How does a small protein hold on to a greasy patch with a polar rim? That was the problem posed by this site on a DUF5675 domain-containing protein from Fibrobacter. Methionine, leucine and other nonpolar side chains lay across a helix and neighboring strands, bordered by asparagine, arginine and glutamate. Covering such a surface frees it from water, but any polar group covered along the way needs a new partner.

Here is the target: MMVLVRQIRTEKSILGSLYLNGAFVCYTLENAAKAIPTGCYNVQNSKSTKFKRELPLVYNATVKASRGIRIHRGNTWEDSAGCILVGMSHNSEAYKPGVEPAVFESANAETMVTMLCRNENRLAIYEPQ

And here is the starting minibinder, 72 residues long: MRVISIEELERMIASGEIKDKKLEREVRRLRRRYPGARYIVFNDSDGLFLVVVFDKNGRYVMFEPIDSNYLR

The predicted pose of the binder on its target:
């Protein structure tokens, strides 16, 4: 069971953490204006025509698979139109005005998460507060 | 997929429950390379051992996927 916990929300960005069965996996970054709702999702690796590689597809009854919401590499909110970006580190320890969160090592994080999704097919998204 | 400690993985190798020289060699190499590191091991039904390495301060260092033959 994968769990995404949204931790820091700015005007443009959402910085969070991804867990698998209670173990920390990586950080996440989403576009605050386009982020999918909290709740439960199916996850299935499939080939992305946009990215030309196997990536986790995230969907449920409300966020249809045809919307193409995926987990993939990227550094800032600008790289997401609703997709969940992943990284092994981030620049934000405590949100400061004028500094948008970013994630780094995103190619490594994408590879790792895609491997985990070979046999993990569920994601819950929470936003405390 | 299950989450195990690297110590548990080492015990499984030492007991002979896992007989895979590549896995044993790679685990030993990681322990030598990153002494005092924290490790998280993800293991799936297809024989993947995904080892994630963090330093003493909880910062990510690297990960290594190790495909083991012990399930085949």
């Amino acid at each position: 069971m994968m769990v995404l916990v949204r931790q820091i929300r700015t005007e443009k960005s959402i910085l969070g953490s991804l867990y698998l069965n209670g173990a920390f996996v990586c950080y996440t970054l989403e576009n605050a204006a386009k982020a999918i709702p909290t709740g439960c999702y199916n996850v299935q690796n499939s080939k992305s025509t946009k990215f030309k590689r196997e990536l986790p597809l995230v969907y449920n009854a409300t966020v249809k698979a045809s919307r193409g919401i995926r987990i993939h590499r990227g550094n800032t909110w600008e790289d997401s139109a609703g997709c969940i970006l992943v990284g092994m580190s981030h620049n934000s320890e405590a949100y400061k005005p004028g500094v948008e969160p970013a994630v780094f090592e995103s190619a490594n994080a994408e590879t790792m998460v895609t491997m985990l999704c070979r046999n993990e097919n569920r994601l819950a998204i929470y936003e405390p507060q | 997929m299950r989450v195990i400690s690297i110590e548990e993985l080492e015990r499984m190798i030492a007991s002979g429950e896992i007989k895979d020289k590549k896995l044993e060699r790679e685990v030993r190499r990681l322990r030598r390379r990153y002494p005092g590191a924290r490790y998280i091991v993800f293991n799936d039904s297809d024989g993947l051992f995904l080892v994630v390495v963090f330093d003493k301060n909880g910062r990510y260092v690297m990960f290594e996927p190790i495909d083991s033959n012990y399930l085949r």

Nothing was measured at the bench; the structures and all effects on binding were computed. Each mutant was made from the best design so far, the incumbent, and compared with it. Residues belong to the binder unless I call them the target's.

We begin with L48->Q, which ranked far lower than the starting design. L48, on the third strand, had only grazed target M115 and R118, yet with glutamine there the binder could not be placed reliably. A polar amide may have been a poor neighbor for the methionine, though without a trustworthy structure that remains an inference.

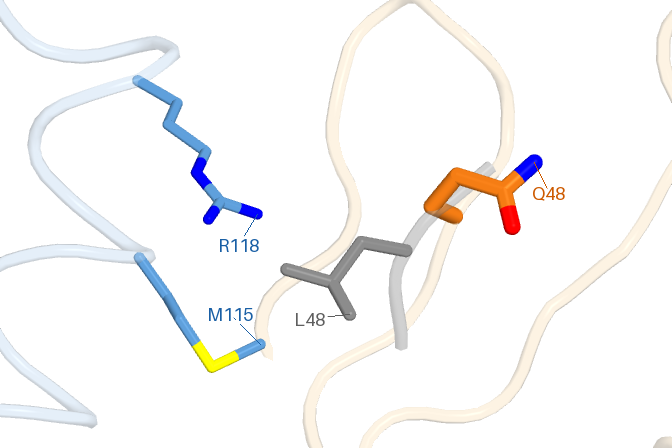
L48->Q beside target M115 and R118, with the old side chain gray, the new one orange and target residues blue. The close-ups each come from a single predicted structure, whose polar contacts are dashed; the description keeps to bonds found in a majority of the models.

The pair D44->Q and P65->M was strongly disfavored by the calculation. D44, on the second strand, had formed a salt bridge with target R118 and a hydrogen bond to target N119, while P65, on the fourth, had rested against target M115. No dependable complex emerged. Losing the charge or replacing a compact ring with a long, flexible chain could each have been responsible.

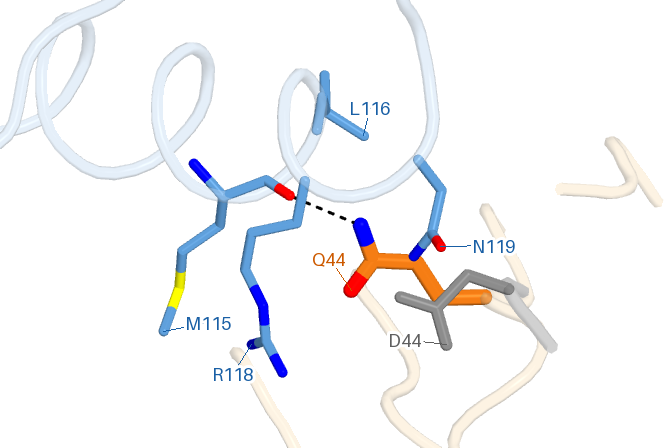
D44->Q among target M115, L116, R118 and N119.

With M1->W and F63->V, predicted affinity decreased sharply. M1 had nestled against target L20, L116 and E120, making backbone hydrogen bonds to target N21 and E120. F63, on the fourth strand, had covered N108, T111 and M112 of the target helix. The mutant's position was uncertain. Perhaps tryptophan crowded one site, or valine left the other underfilled.

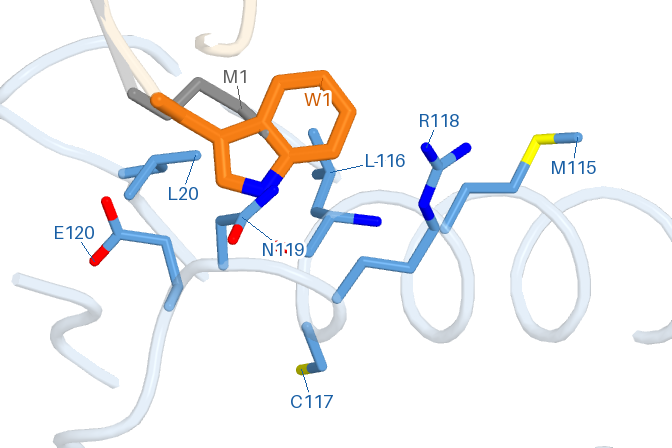
M1->W laid onto the incumbent's pose, near target L20, L116 and E120.

Next came F42->L with Y60->K, predicted to impair binding severely. From the second strand, F42 had spanned target L20, A23, V25 and L116, linking strands and helix, while the loop residue Y60 had leaned on target M88. The mutant found no convincing fit. Leucine offers less surface than phenylalanine, and lysine would bring a charge toward methionine, but their effects could not be separated.

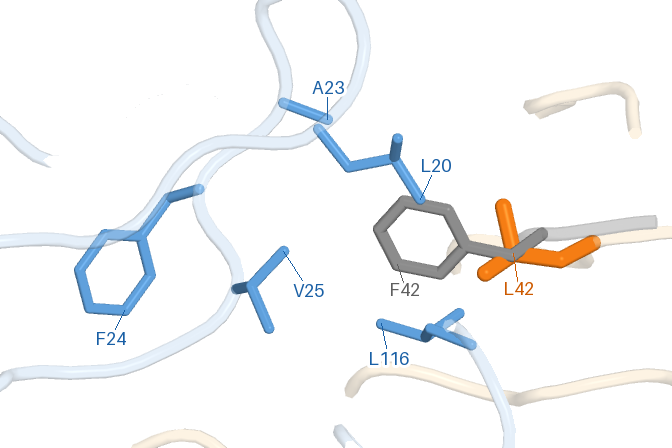
F42->L superimposed on the incumbent's pose, with target L20, A23, V25 and L116.

A mutant carrying S45->D and F63->L ranked much lower. S45, in a loop, had just brushed target N119, whereas F63 had lain against the target helix. With the new arrangement unresolved, I can only suggest that branched leucine replaced the flat ring poorly. The added negative charge may also have mattered.

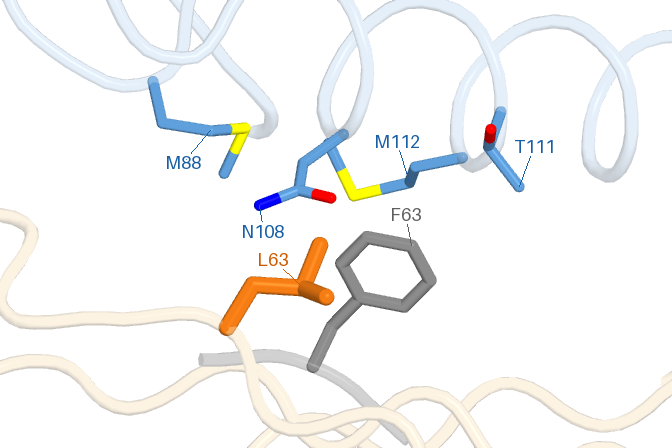
F63->L facing target M88, N108, T111 and M112.

What about F63->M alone? The calculation disfavored it heavily and gave no reliable placement. Methionine is hydrophobic and fairly large, so greasiness was apparently insufficient here. The likely reading is that target N108, T111 and M112 suited a broad, rigid ring, which also fits the valine and leucine mutants.

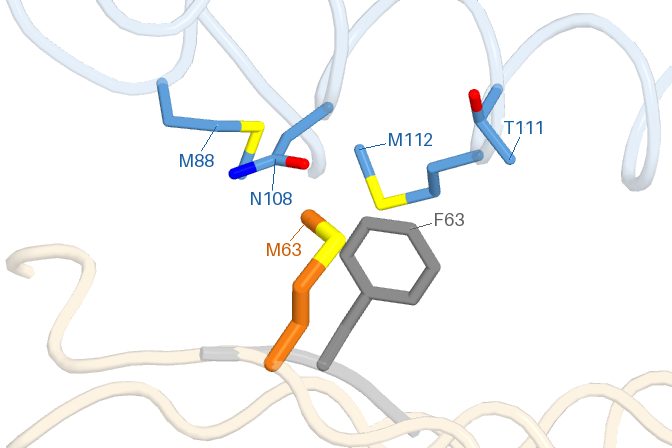
F63->M alongside target M88, N108, T111 and M112.

Combining D46->L, L48->F and Y60->M greatly decreased predicted affinity. The loop residue D46 had paired with the charge of target R118 and hydrogen-bonded to target N119, neither of which a leucine side chain can do. The other changes added bulk near target M115 and removed a ring from target M88. No credible structure was available to apportion the cost, and the starting design remained the incumbent.

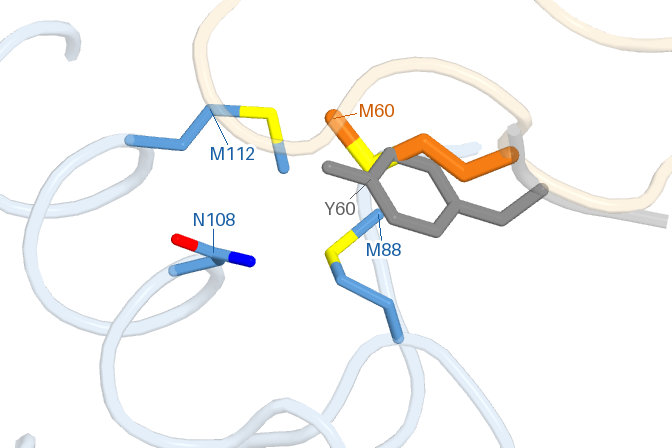
Y60->M overlaid on the incumbent's pose, near target M88, N108 and M112.

V51->I with F54->Y ranked higher and became the incumbent. Both sat on the third strand. Position 51 had no persistent contact with the target before or after, while Y54 only skimmed target F24 and V25, where F54 had packed against target F24. The M1 backbone bond to target E120 and the D44 salt bridge to target R118 also disappeared. These contacts did not explain the gain; better packing within the binder was one possibility.

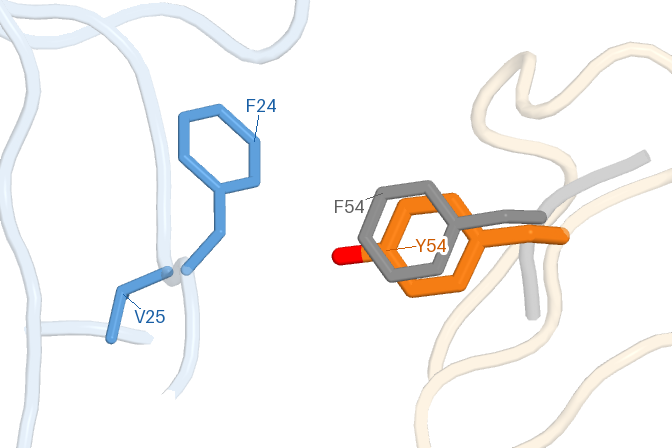
F54->Y next to target F24 and V25.

On that background, Y54->W and Y60->Q were predicted to impair binding greatly. Y54 had lightly touched target F24 and V25, and Y60 had been resting on target M88 and E105. The mutant had no well-defined bound position. Tryptophan may have been too large, or the ring at 60 may have been missed, as in the lysine and methionine mutants.

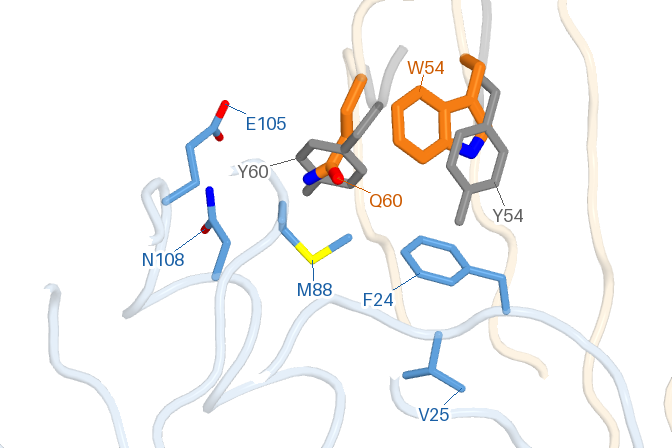
Y60->Q and Y54->W laid onto the incumbent's pose, with target F24, V25, M88 and E105.

The changes D46->S, L48->D and L50->F together ranked far below the incumbent. D46 had hydrogen-bonded to target N119, L48 had packed against target M115, and L50, also on the third strand, had fitted against target M112, M115 and L116. The new contacts could not be trusted. A carboxylate beside methionine and a bulky ring in a leucine's space were both plausible liabilities.

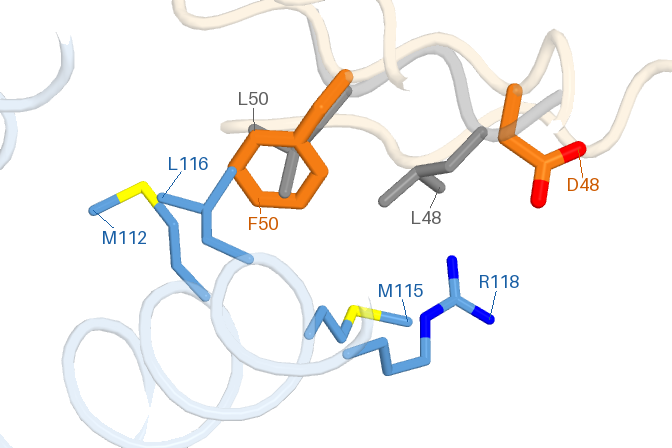
L50->F and L48->D opposite target M112, M115, L116 and R118.

For S45->E with D46->K, predicted affinity decreased. E45 touched target N119 as lightly as serine had, while K46 lay against that asparagine without the hydrogen bond D46 had made. Y54 settled onto target F24, but this did not compensate. The lost bond, or a positive charge near target R118, may have accounted for the decline.

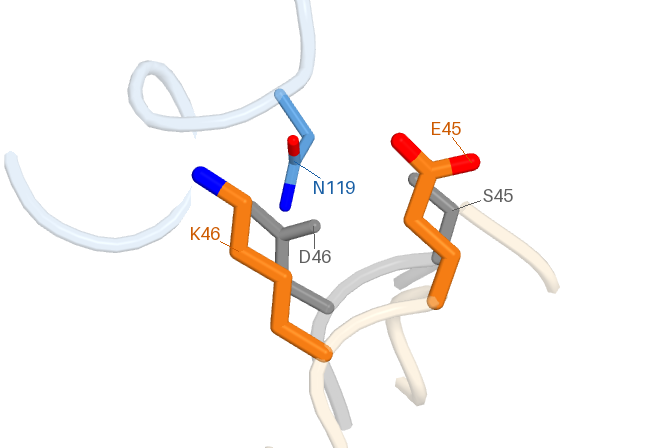
D46->K and S45->E around target N119.

The single change D44->T was favored by the calculation and carried forward. Threonine hydrogen-bonded to target N119 and packed against it, just as aspartate had. The difference appeared nearby, where D46 regained its salt bridge to target R118. Removing one of two neighboring carboxylates may have helped the other reach the arginine in this background.

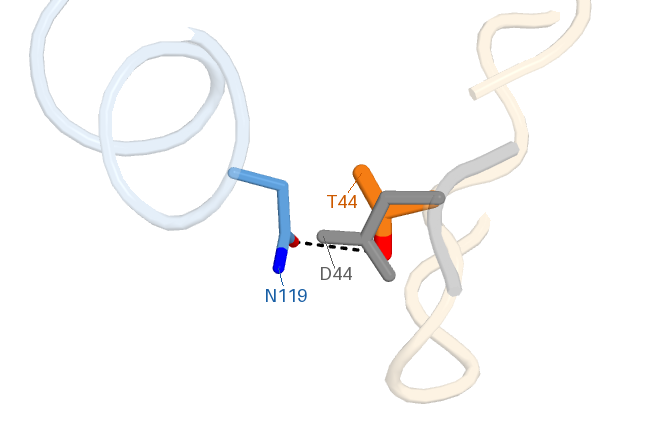
D44->T beside target N119.

A37->H with S45->K left the ranking essentially unchanged, so the incumbent stayed. Position 37, in a loop, made no lasting contact with the target as either residue. S45 had by now formed a hydrogen bond to target N119, which K45 merely brushed. That bond seemed dispensable, unless the histidine offset its loss.

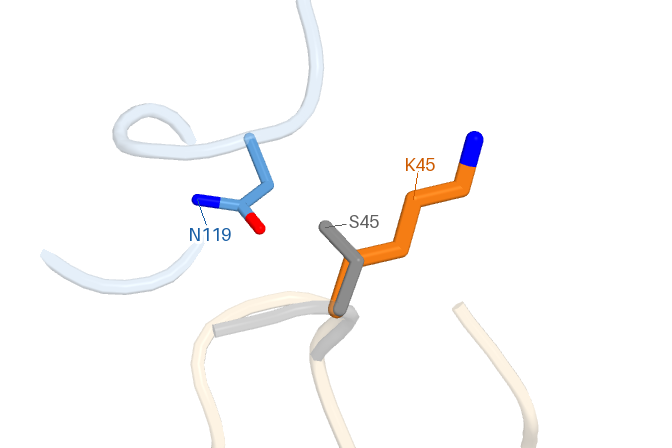
S45->K near target N119.

The calculation strongly disfavored M1->Y with L48->A. M1 had been tucked against target L20, L116 and E120, with a backbone bond to target N21, and L48 had contacted target M115 and R118. The binder's placement became doubtful. Tyrosine, like tryptophan, may have lacked methionine's pliability, while alanine was probably too short to reach the helix.

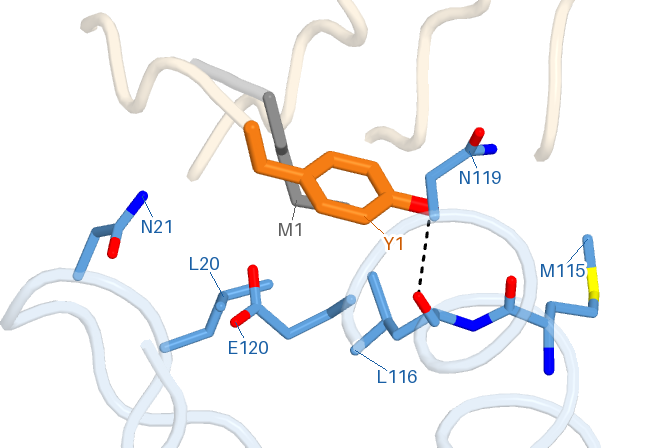
M1->Y among target L20, N21, L116 and E120.

I4->L and R28->K were predicted to improve binding, and both were kept. Position 4 lay on the first strand and position 28 on the second helix, and neither engaged the target steadily before or after. The contacts offered no explanation, although conservative changes like these might adjust the binder's own fold.

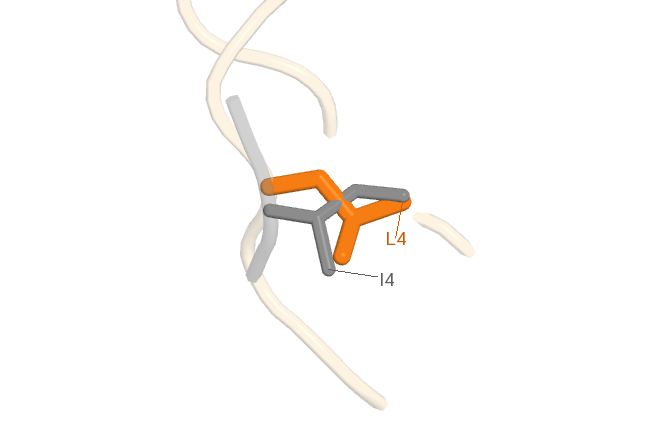
I4->L, with no target residue close enough to be drawn.

With A37->H, T44->D and S45->K, predicted affinity increased, giving a new incumbent. T44 had by this stage only packed against target N119, and D44 added a hydrogen bond. K45 kept serine's hydrogen bond to that asparagine and also packed against it, while H37 made no steady contact. M1 gained packing on target L116 and a backbone bond to target E120, although D46 lost its salt bridge to target R118 and Y60 left target E105. A fuller grip on the asparagine may have helped. Notice, though, that threonine had earlier outranked aspartate, and the other two changes had been neutral together, so context apparently mattered.

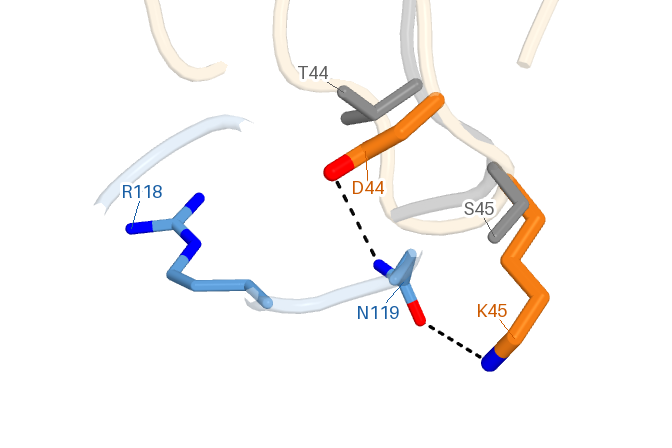
T44->D and S45->K with target R118 and N119.

V3->N with L30->I ranked far lower and was set aside. V3, on the first strand, had packed against target A23. N3 instead hydrogen-bonded to the backbone of target L20 and N21, and M1 lost its backbone bond to target E120. Position 30 had no steady target contact in either form. The new bonds may not have repaid the cost of stripping water from an amide and giving up nonpolar packing, though an internal effect of I30 could not be excluded.

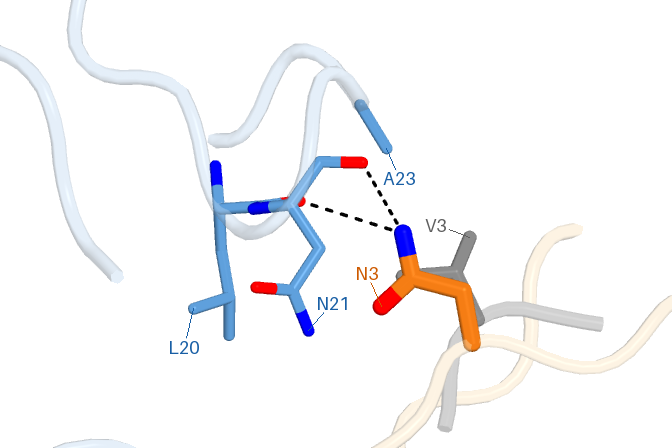
V3->N beside target L20, N21 and A23.

The best design overall therefore carried I4->L, R28->K, A37->H, S45->K, V51->I and F54->Y, with aspartate back at 44. It ranked far higher than the start, and its interface was predicted with confidence.

Here is its sequence: MRVLSIEELERMIASGEIKDKKLEREVKRLRRRYPGHRYIVFNDKDGLFLIVVYDKNGRYVMFEPIDSNYLR

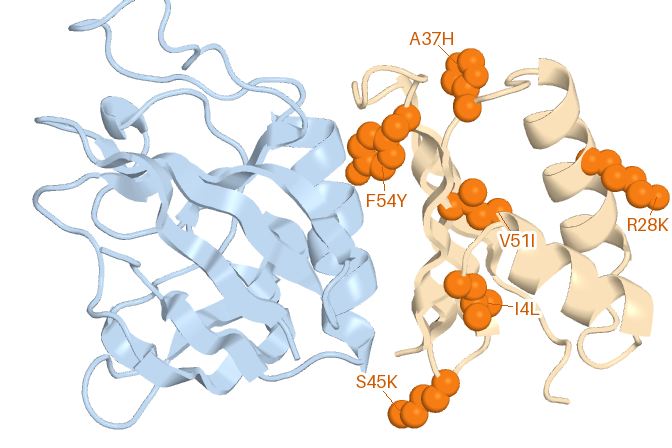
The whole final complex, with the target pale blue, the binder pale orange and side chains that differ from the start as orange spheres.

So what did this target want from a binder? The predictions favored a closely fitted nonpolar center: F42 across target L20, A23, V25 and L116, with L48, L50 and P65 around target M115. The clearest case was the aromatic ring of F63 over target N108, T111 and M112, where methionine alone was strongly disfavored. Around that center, the higher-ranked designs kept a flexible methionine at 1, a small hydrophobe at 3, and rings at 54 and 60 against target F24 and M88, although those positions were only changed in combination.

At the rim, the predictions favored hydrogen-bonding side chains at 44 to 46 around target N119, and the best design met target R118 with a carboxylate, from D67. They argued against polar residues at 48 and against giving up the ring at 63. More tentatively, they argued against bulky aromatics at 1, 48 or 50, an amide at 3, and replacing the aspartate at 46.